# Fitting a minibinder to a DUF4258 protein

How can a small protein hold on to a surface where positive charges sit beside greasy patches? That is the problem at this site on a DUF4258 domain-containing protein from the TACK group. Its helices present arginine, lysine and histidine, while its strands mix leucine, methionine and isoleucine with more arginine. Any polar group that a binder covers loses water and needs another partner.

Target sequence: MIIFTIHALERIKSRRISKDDVISCIENPDRTLKLNGMLRTVKREDNKVLVVICRKSNSDVIVITAYRSTKKRKYL

Starting binder, a 92-residue minibinder: NNNEGFEYNAVADLLDFLYKIGGGKSIEAGYEFALSILSESERKEFESLMKEIGFTFDYSKAPEIFDSMSDEQLNRLSFLFTIMVLKYEAQQ

Modelled complex:
Amino acid sequence: MIIFTIHALERIKSRRISKDDVISCIENPDRTLKLNGMLRTVKREDNKVLVVICRKSNSDVIVITAYRSTKKRKYL
Amino acid sequence: NNNEGFEYNAVADLLDFLYKIGGGKSIEAGYEFALSILSESERKEFESLMKEIGFTFDYSKAPEIFDSMSDEQLNRLSFLFTIMVLKYEAQQ
Repeated sequence: MIIFTIHALERIKSRRISKDDVISCIENPDRTLKLNGMLRTVKREDNKVLVVICRKSNSDVIVITAYRSTKKRKYL
Repeated sequence: NNNEGFEYNAVADLLDFLYKIGGGKSIEAGYEFALSILSESERKEFESLMKEIGFTFDYSKAPEIFDSMSDEQLNRLSFLFTIMVLKYEAQQ
């Protein structure tokens, strides 16, 4: 199950990122980095990438934050 | 932070979080609170990383700090930030 922190909800609202876009980035990423239970998933969107930071906890994925970036080389 | 053209990054995201938990009036207060909820080892790692990257409360420096960070430093920030958010929200 994908769960959003209060911080994540506030950030995606202010950054005009839909929950569906975040879920898509988690479920079908172009790149995933795993580090000590933390995940960073990245998905291409036209000339930008969507970056999602989340944590796996048992059967849940907890979204910490998300943002869009033009720095594709840094994330892909 | 309402500028749609602003390039967000992990450093700016940390600043936003610290401002929020500082009651929307003091990043310094948010910083001290974040240190208070971390374990001793987490706090030492966070302080070491902040010193390494030249972290400041000045939003205008966030892009240059982020651009200068290595992948290893970015990974450490993402991990520590995750811990901070989860610990803070567990107390709410």

All structures and binding effects here are computed, and none is a laboratory measurement. Each variant is built from, and compared with, the best design so far, called the reference.

## Y8E and L74K

Would this pair bind more weakly than the reference, or more strongly? Far more weakly, the prediction says. The binder's loop residue Y8 lies against target R15 and Y67, and its L74, in helix 5, grazes target R40 and Y75. The variant has no reliable placement on the target, and this result alone cannot separate the edits.

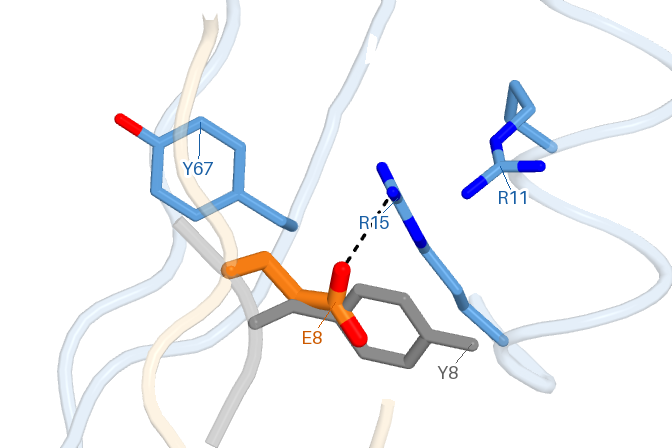
Y8E near target R11, R15 and Y67, with the old side chain gray, the new one orange and target residues blue. Here and below, any dashes link polar atoms that lie close in one sampled model; the text goes by what most predictions agree on, which may be fewer bonds.

## E89R

How does E89R affect binding? It is predicted to impair it severely. In helix 5, binder E89 rests on target T5 and I6 and hydrogen-bonds to the backbone of I6 and H7. Arginine cannot accept hydrogen bonds from backbone NH groups as glutamate can, which may explain why no convincing complex forms.

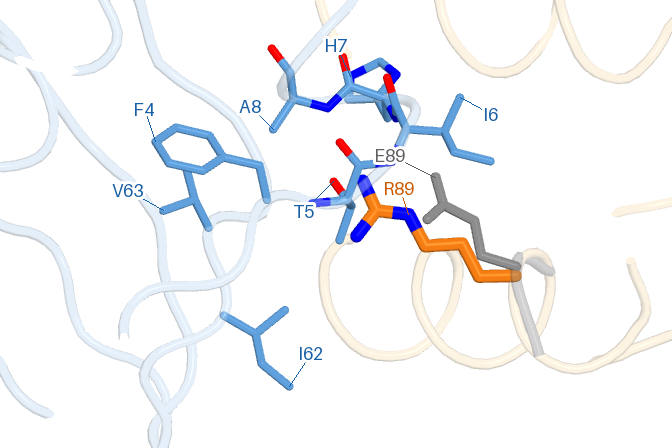
E89R laid onto the earlier pose, near target T5, I6 and H7.

## G5N

Would G5N strengthen the grip? No, predicted binding stays roughly where it was. Neither glycine nor asparagine keeps a steady target contact from this binder loop, and the reference stands.

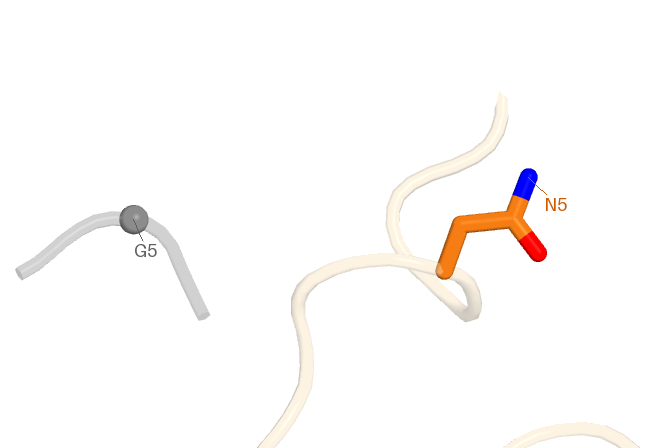
G5N, with the old binder laid onto the new pose and no target residue close enough to draw.

## L74K

Does L74K alone compromise recognition? Yes, badly, in the model, which finds no dependable pose. Lysine probably meets repulsion where leucine brushed target R40 and Y75. This edit is enough to account for the earlier pair's result, leaving the effect of Y8E unknown.

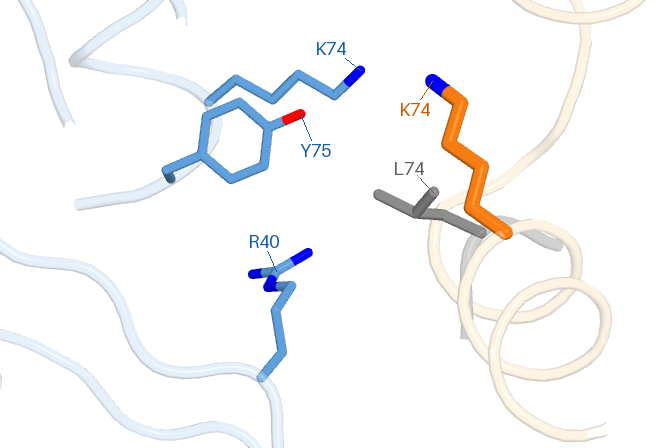
L74K near target R40, K74 and Y75.

## D67Y

Which way does D67Y shift affinity? Sharply downward, by prediction. Binder D67, in helix 4, forms a salt bridge with target K71. Tyrosine removes the charge and adds bulk, and the variant finds no settled position, suggesting that the charge pairing matters.

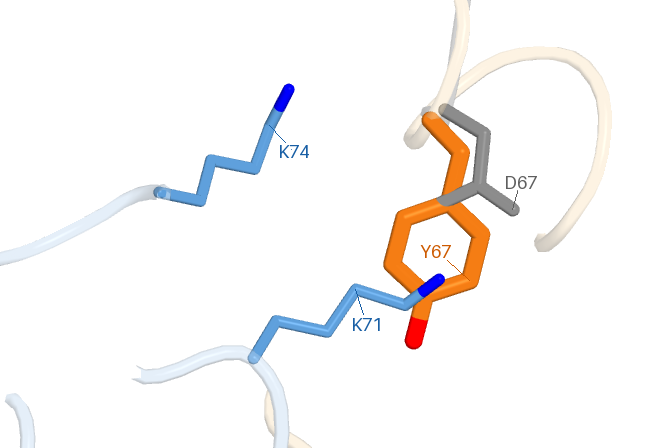
D67Y laid onto the earlier pose, near target K71 and K74.

## E7Q

Does E7Q make a better, worse or equivalent binder? A far worse one is predicted, with no trustworthy pose. The binder's loop residue E7 hydrogen-bonds to target S69 and T70, including the T70 backbone. Glutamine is nearly the same shape, so the loss probably reflects the missing charge or the exchange of an acceptor oxygen for a donor.

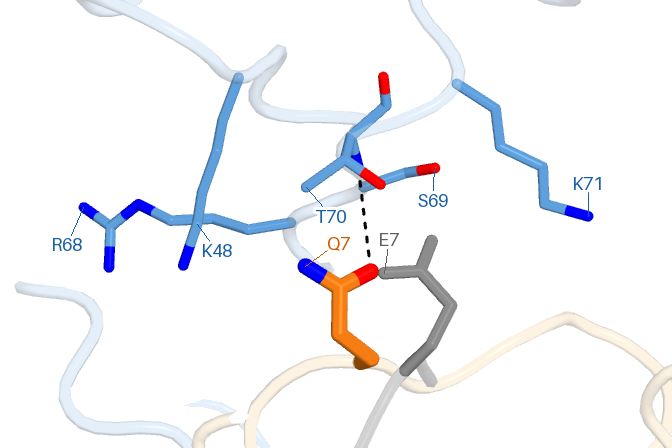
E7Q near target S69, T70 and K71.

## D67K and E89R

Would these two charge reversals weaken binding or strengthen it? They are expected to weaken it greatly. Binder D67 pairs with target K71, and binder E89 holds the backbone of target I6 and H7; the variant has no clear placement. Lysine could repel target K71, but E89R is already this damaging alone, so D67K cannot be judged.

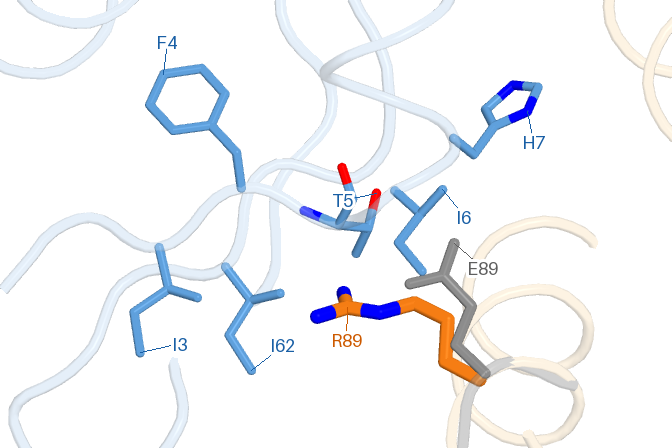
E89R in the double variant, laid onto the earlier pose near target T5, I6 and H7.

## D13A and V85T

What do D13A and V85T do to binding? They impair it heavily in the prediction, leaving no credible pose. In helix 1, binder D13 hydrogen-bonds to target H7 and T65 and pairs with R15. In helix 5, binder V85 sits against target T5, H7 and I64. Alanine removes polar partners and threonine puts a hydroxyl into close packing; either could be responsible.

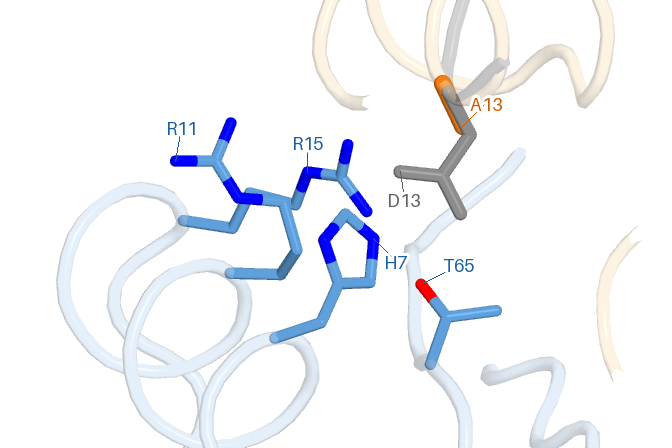
D13A laid onto the earlier pose, near target H7, R15 and T65.

## F17Q

Would F17Q tighten the hold? No, it is predicted to loosen it. Binder F17, in helix 1, lies against target H7. Glutamine keeps that contact and adds a hydrogen bond, while binder L74 meets target K74. These gains apparently do not repay the loss of the nonpolar ring.

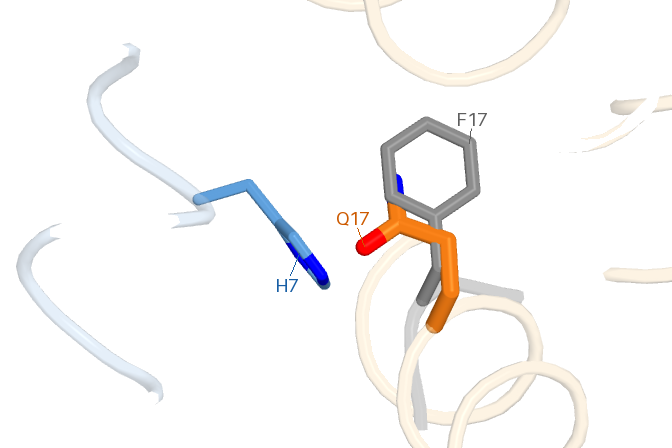
F17Q beside target H7.

## F17A

Does F17A compromise recognition? Yes, modelled recognition suffers. Alanine hardly reaches target H7, probably leaving bare what phenylalanine covered. Elsewhere, binder N75 gains a hydrogen bond to target R40 amid other new contacts, but binder E7 and V85 lose packing against target S69 and T5, respectively.

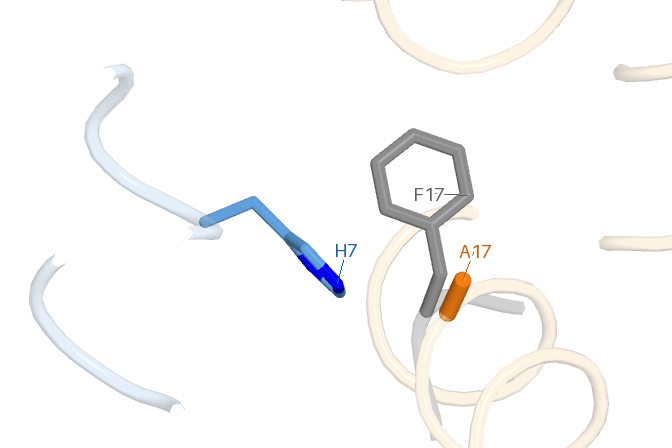
F17A beside target H7.

## Y8I and E89I

Where does affinity go with Y8I and E89I? Steeply down, according to the model, which cannot place the variant with confidence. Isoleucine lacks both the ring that binder Y8 lays against target R15 and Y67 and the carboxylate that binder E89 offers the target backbone. The latter loss would fit the E89R result, but neither edit is isolated.

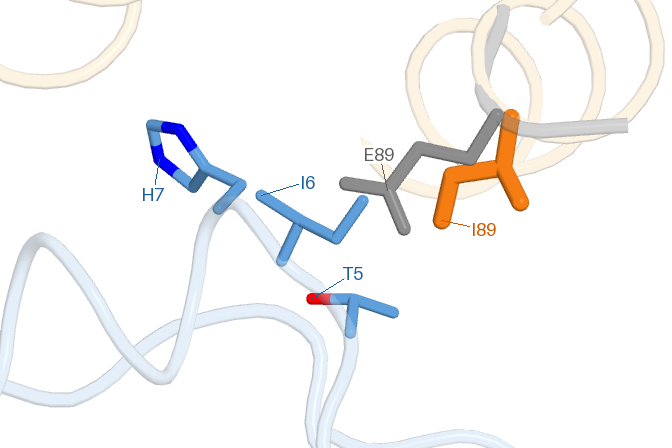
E89I laid onto the earlier pose, near target T5, I6 and H7.

## F17W

Is F17W better, worse or equivalent? Worse, as computed. Tryptophan still leans on target H7 and binder F79 gains contact with target M38, but binder D16 loses its salt bridge to target R15. The larger ring may disturb its neighbours.

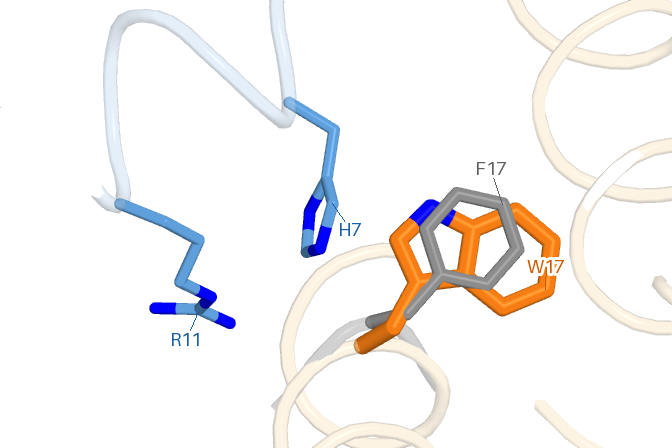
F17W near target H7 and R11.

## F17H

Would F17H bind more weakly or more strongly? More weakly, the model suggests. Histidine touches target H7 just as phenylalanine does, so the contacts do not explain the drop. Taken together, the replacements imply that this spot prefers a nonpolar ring of phenylalanine's size.

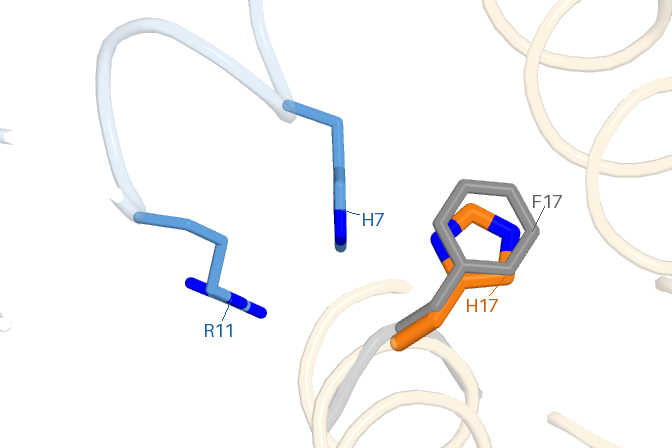
F17H near target H7 and R11.

## F79I

How does binding respond to F79I? It is predicted to improve. In helix 5, binder F79 rests on target N36, whereas isoleucine meets L35 and M38, plausibly better partners for a greasy side chain. Binder F66 also gains contact with target K71, and binder D71 forms a salt bridge with target K74. This variant becomes the reference.

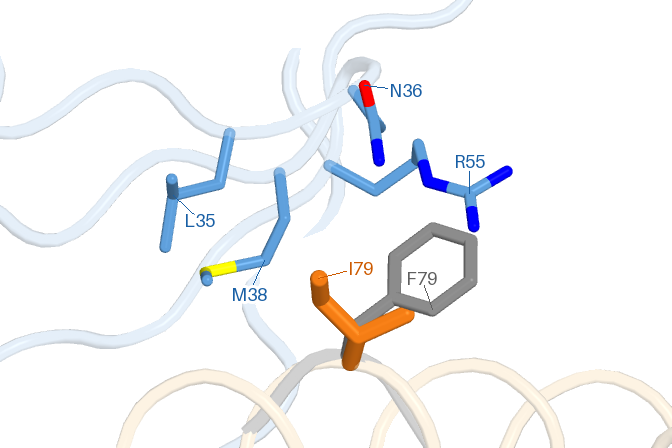
F79I near target L35, N36 and M38.

## F6E

Would F6E strengthen the grip? No, the computed grip weakens. Binder F6, in a loop, has no steady target contact, and glutamate only skims target K48. Binder E7 gains packing against target T70, but the salt bridge from binder D71 to target K74 disappears, hinting at an indirect cost.

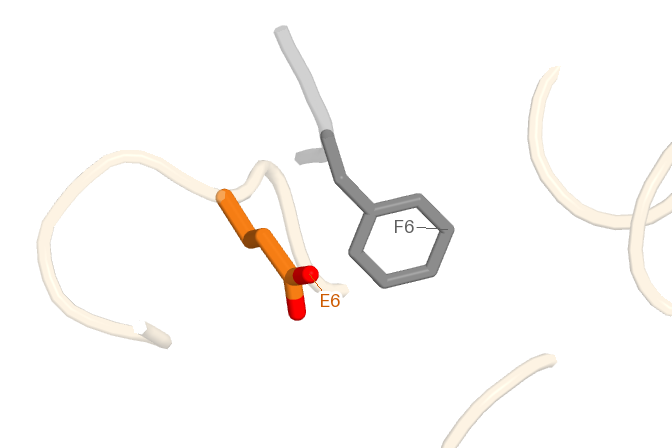
F6E, with the old binder laid onto the new pose and no target residue close enough to draw.

## G5N and I65V

Do G5N and I65V compromise recognition? No, predicted recognition improves, and both edits enter the reference. Neither the loop position nor position 65, in binder helix 4, steadily touches the target before or after. Binder Y8 gains a hydrogen bond to target R11 and binder E7 settles against target T70, while binder D13 and D16 lose their salt bridges to target R15. These mixed changes offer no clear explanation. G5N alone was neutral on an earlier reference, but I65V is never tested separately.

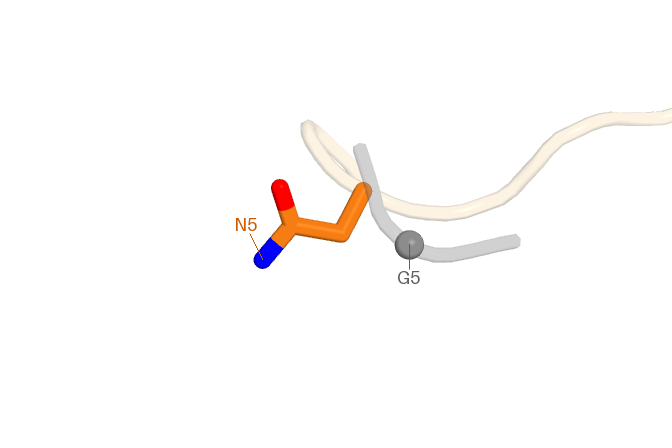
G5N in the double variant, with no target residue close enough to draw.

## F6Y and F66I

In which direction do F6Y and F66I move affinity? Downward, by prediction. Binder F6 now brushes target R15, and binder F66, in helix 4, lies along target K71 and K74; neither replacement keeps a steady contact. Binder D13 regains its salt bridge to target R15, but binder Y8 loses its hydrogen bond to target R11, among other shifts. Losing the ring against the lysines is a plausible cause, though the edits are not separated.

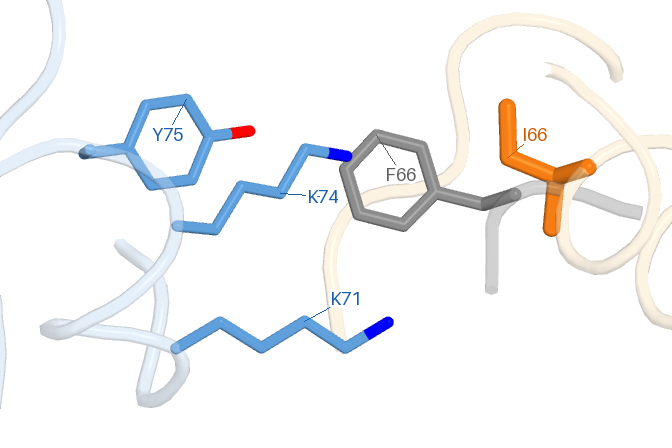
F66I near target K71, K74 and Y75.

## S78A

Does S78A give a better, worse or equivalent binder? A worse one, in the model. In helix 5, binder S78 fits against target M38, while alanine only grazes M38 and I53. The hydroxyl seems to help the fit, and a new hydrogen bond from binder Y8 to target R15 does not compensate.

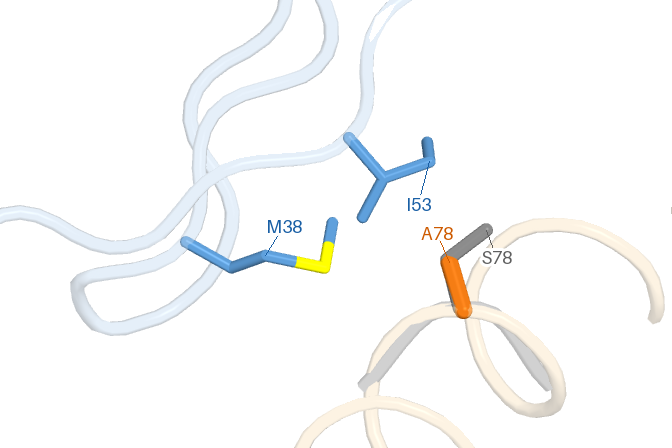
S78A near target M38 and I53.

## L74F

Would L74F bind more weakly or more strongly? More strongly, the prediction says. Where binder L74 lightly touches target R40, K74 and Y75, phenylalanine settles against R40 and Y75. Binder N75 and S78 also gain hydrogen bonds to target R40. A flat, uncharged ring probably suits arginine and tyrosine neighbours better than leucine, and without the repulsion lysine would bring. The edit is kept.

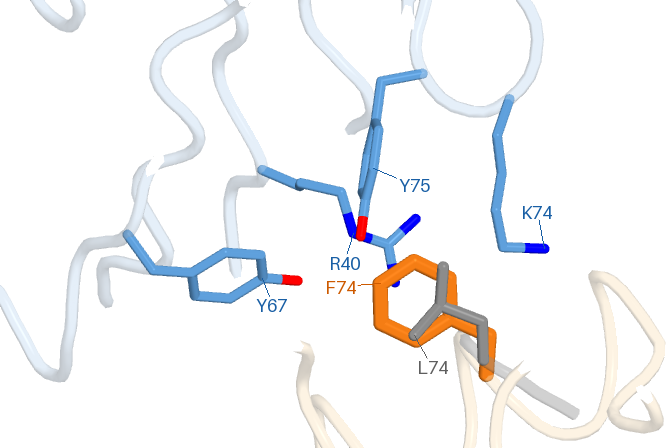
L74F near target R40, Y67, K74 and Y75.

## What this target wants

The best design carries G5N, I65V, L74F and F79I. It is predicted to bind far better than the start, with a confidently modelled interface.

Final binder: NNNENFEYNAVADLLDFLYKIGGGKSIEAGYEFALSILSESERKEFESLMKEIGFTFDYSKAPEVFDSMSDEQFNRLSILFTIMVLKYEAQQ

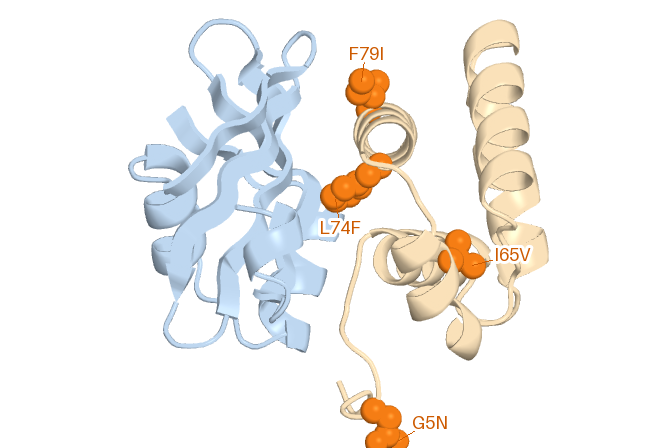
The final complex, with the target pale blue, the binder pale orange and side chains that differ from the start as orange spheres.

The predictions favor acidic side chains at the binder's polar anchors: E7 for target S69 and T70, D67 for target K71, and E89 for the backbone of target I6 and H7. Binder D13, D16 and K20 add polar contacts with target H7, R11 and E10, respectively, though none is tested alone.

For packing, they favor phenylalanine at binder position 17 against target H7 and at 74 against target R40 and Y75. Isoleucine suits binder position 79 beside target L35, and serine suits 78 beside target M38 and R40. The binder's Y8 and F66 rings look worth keeping, on evidence from paired edits only. Binder F81, T82, V85 and L86 cover the target's strand surface around I64.

The predictions argue against removing or reversing the anchoring negative charges, placing lysine at binder position 74, or changing the size or polarity of binder F17. An extra hydrogen bond is no guarantee of better predicted binding, and edits away from the interface can still shift it.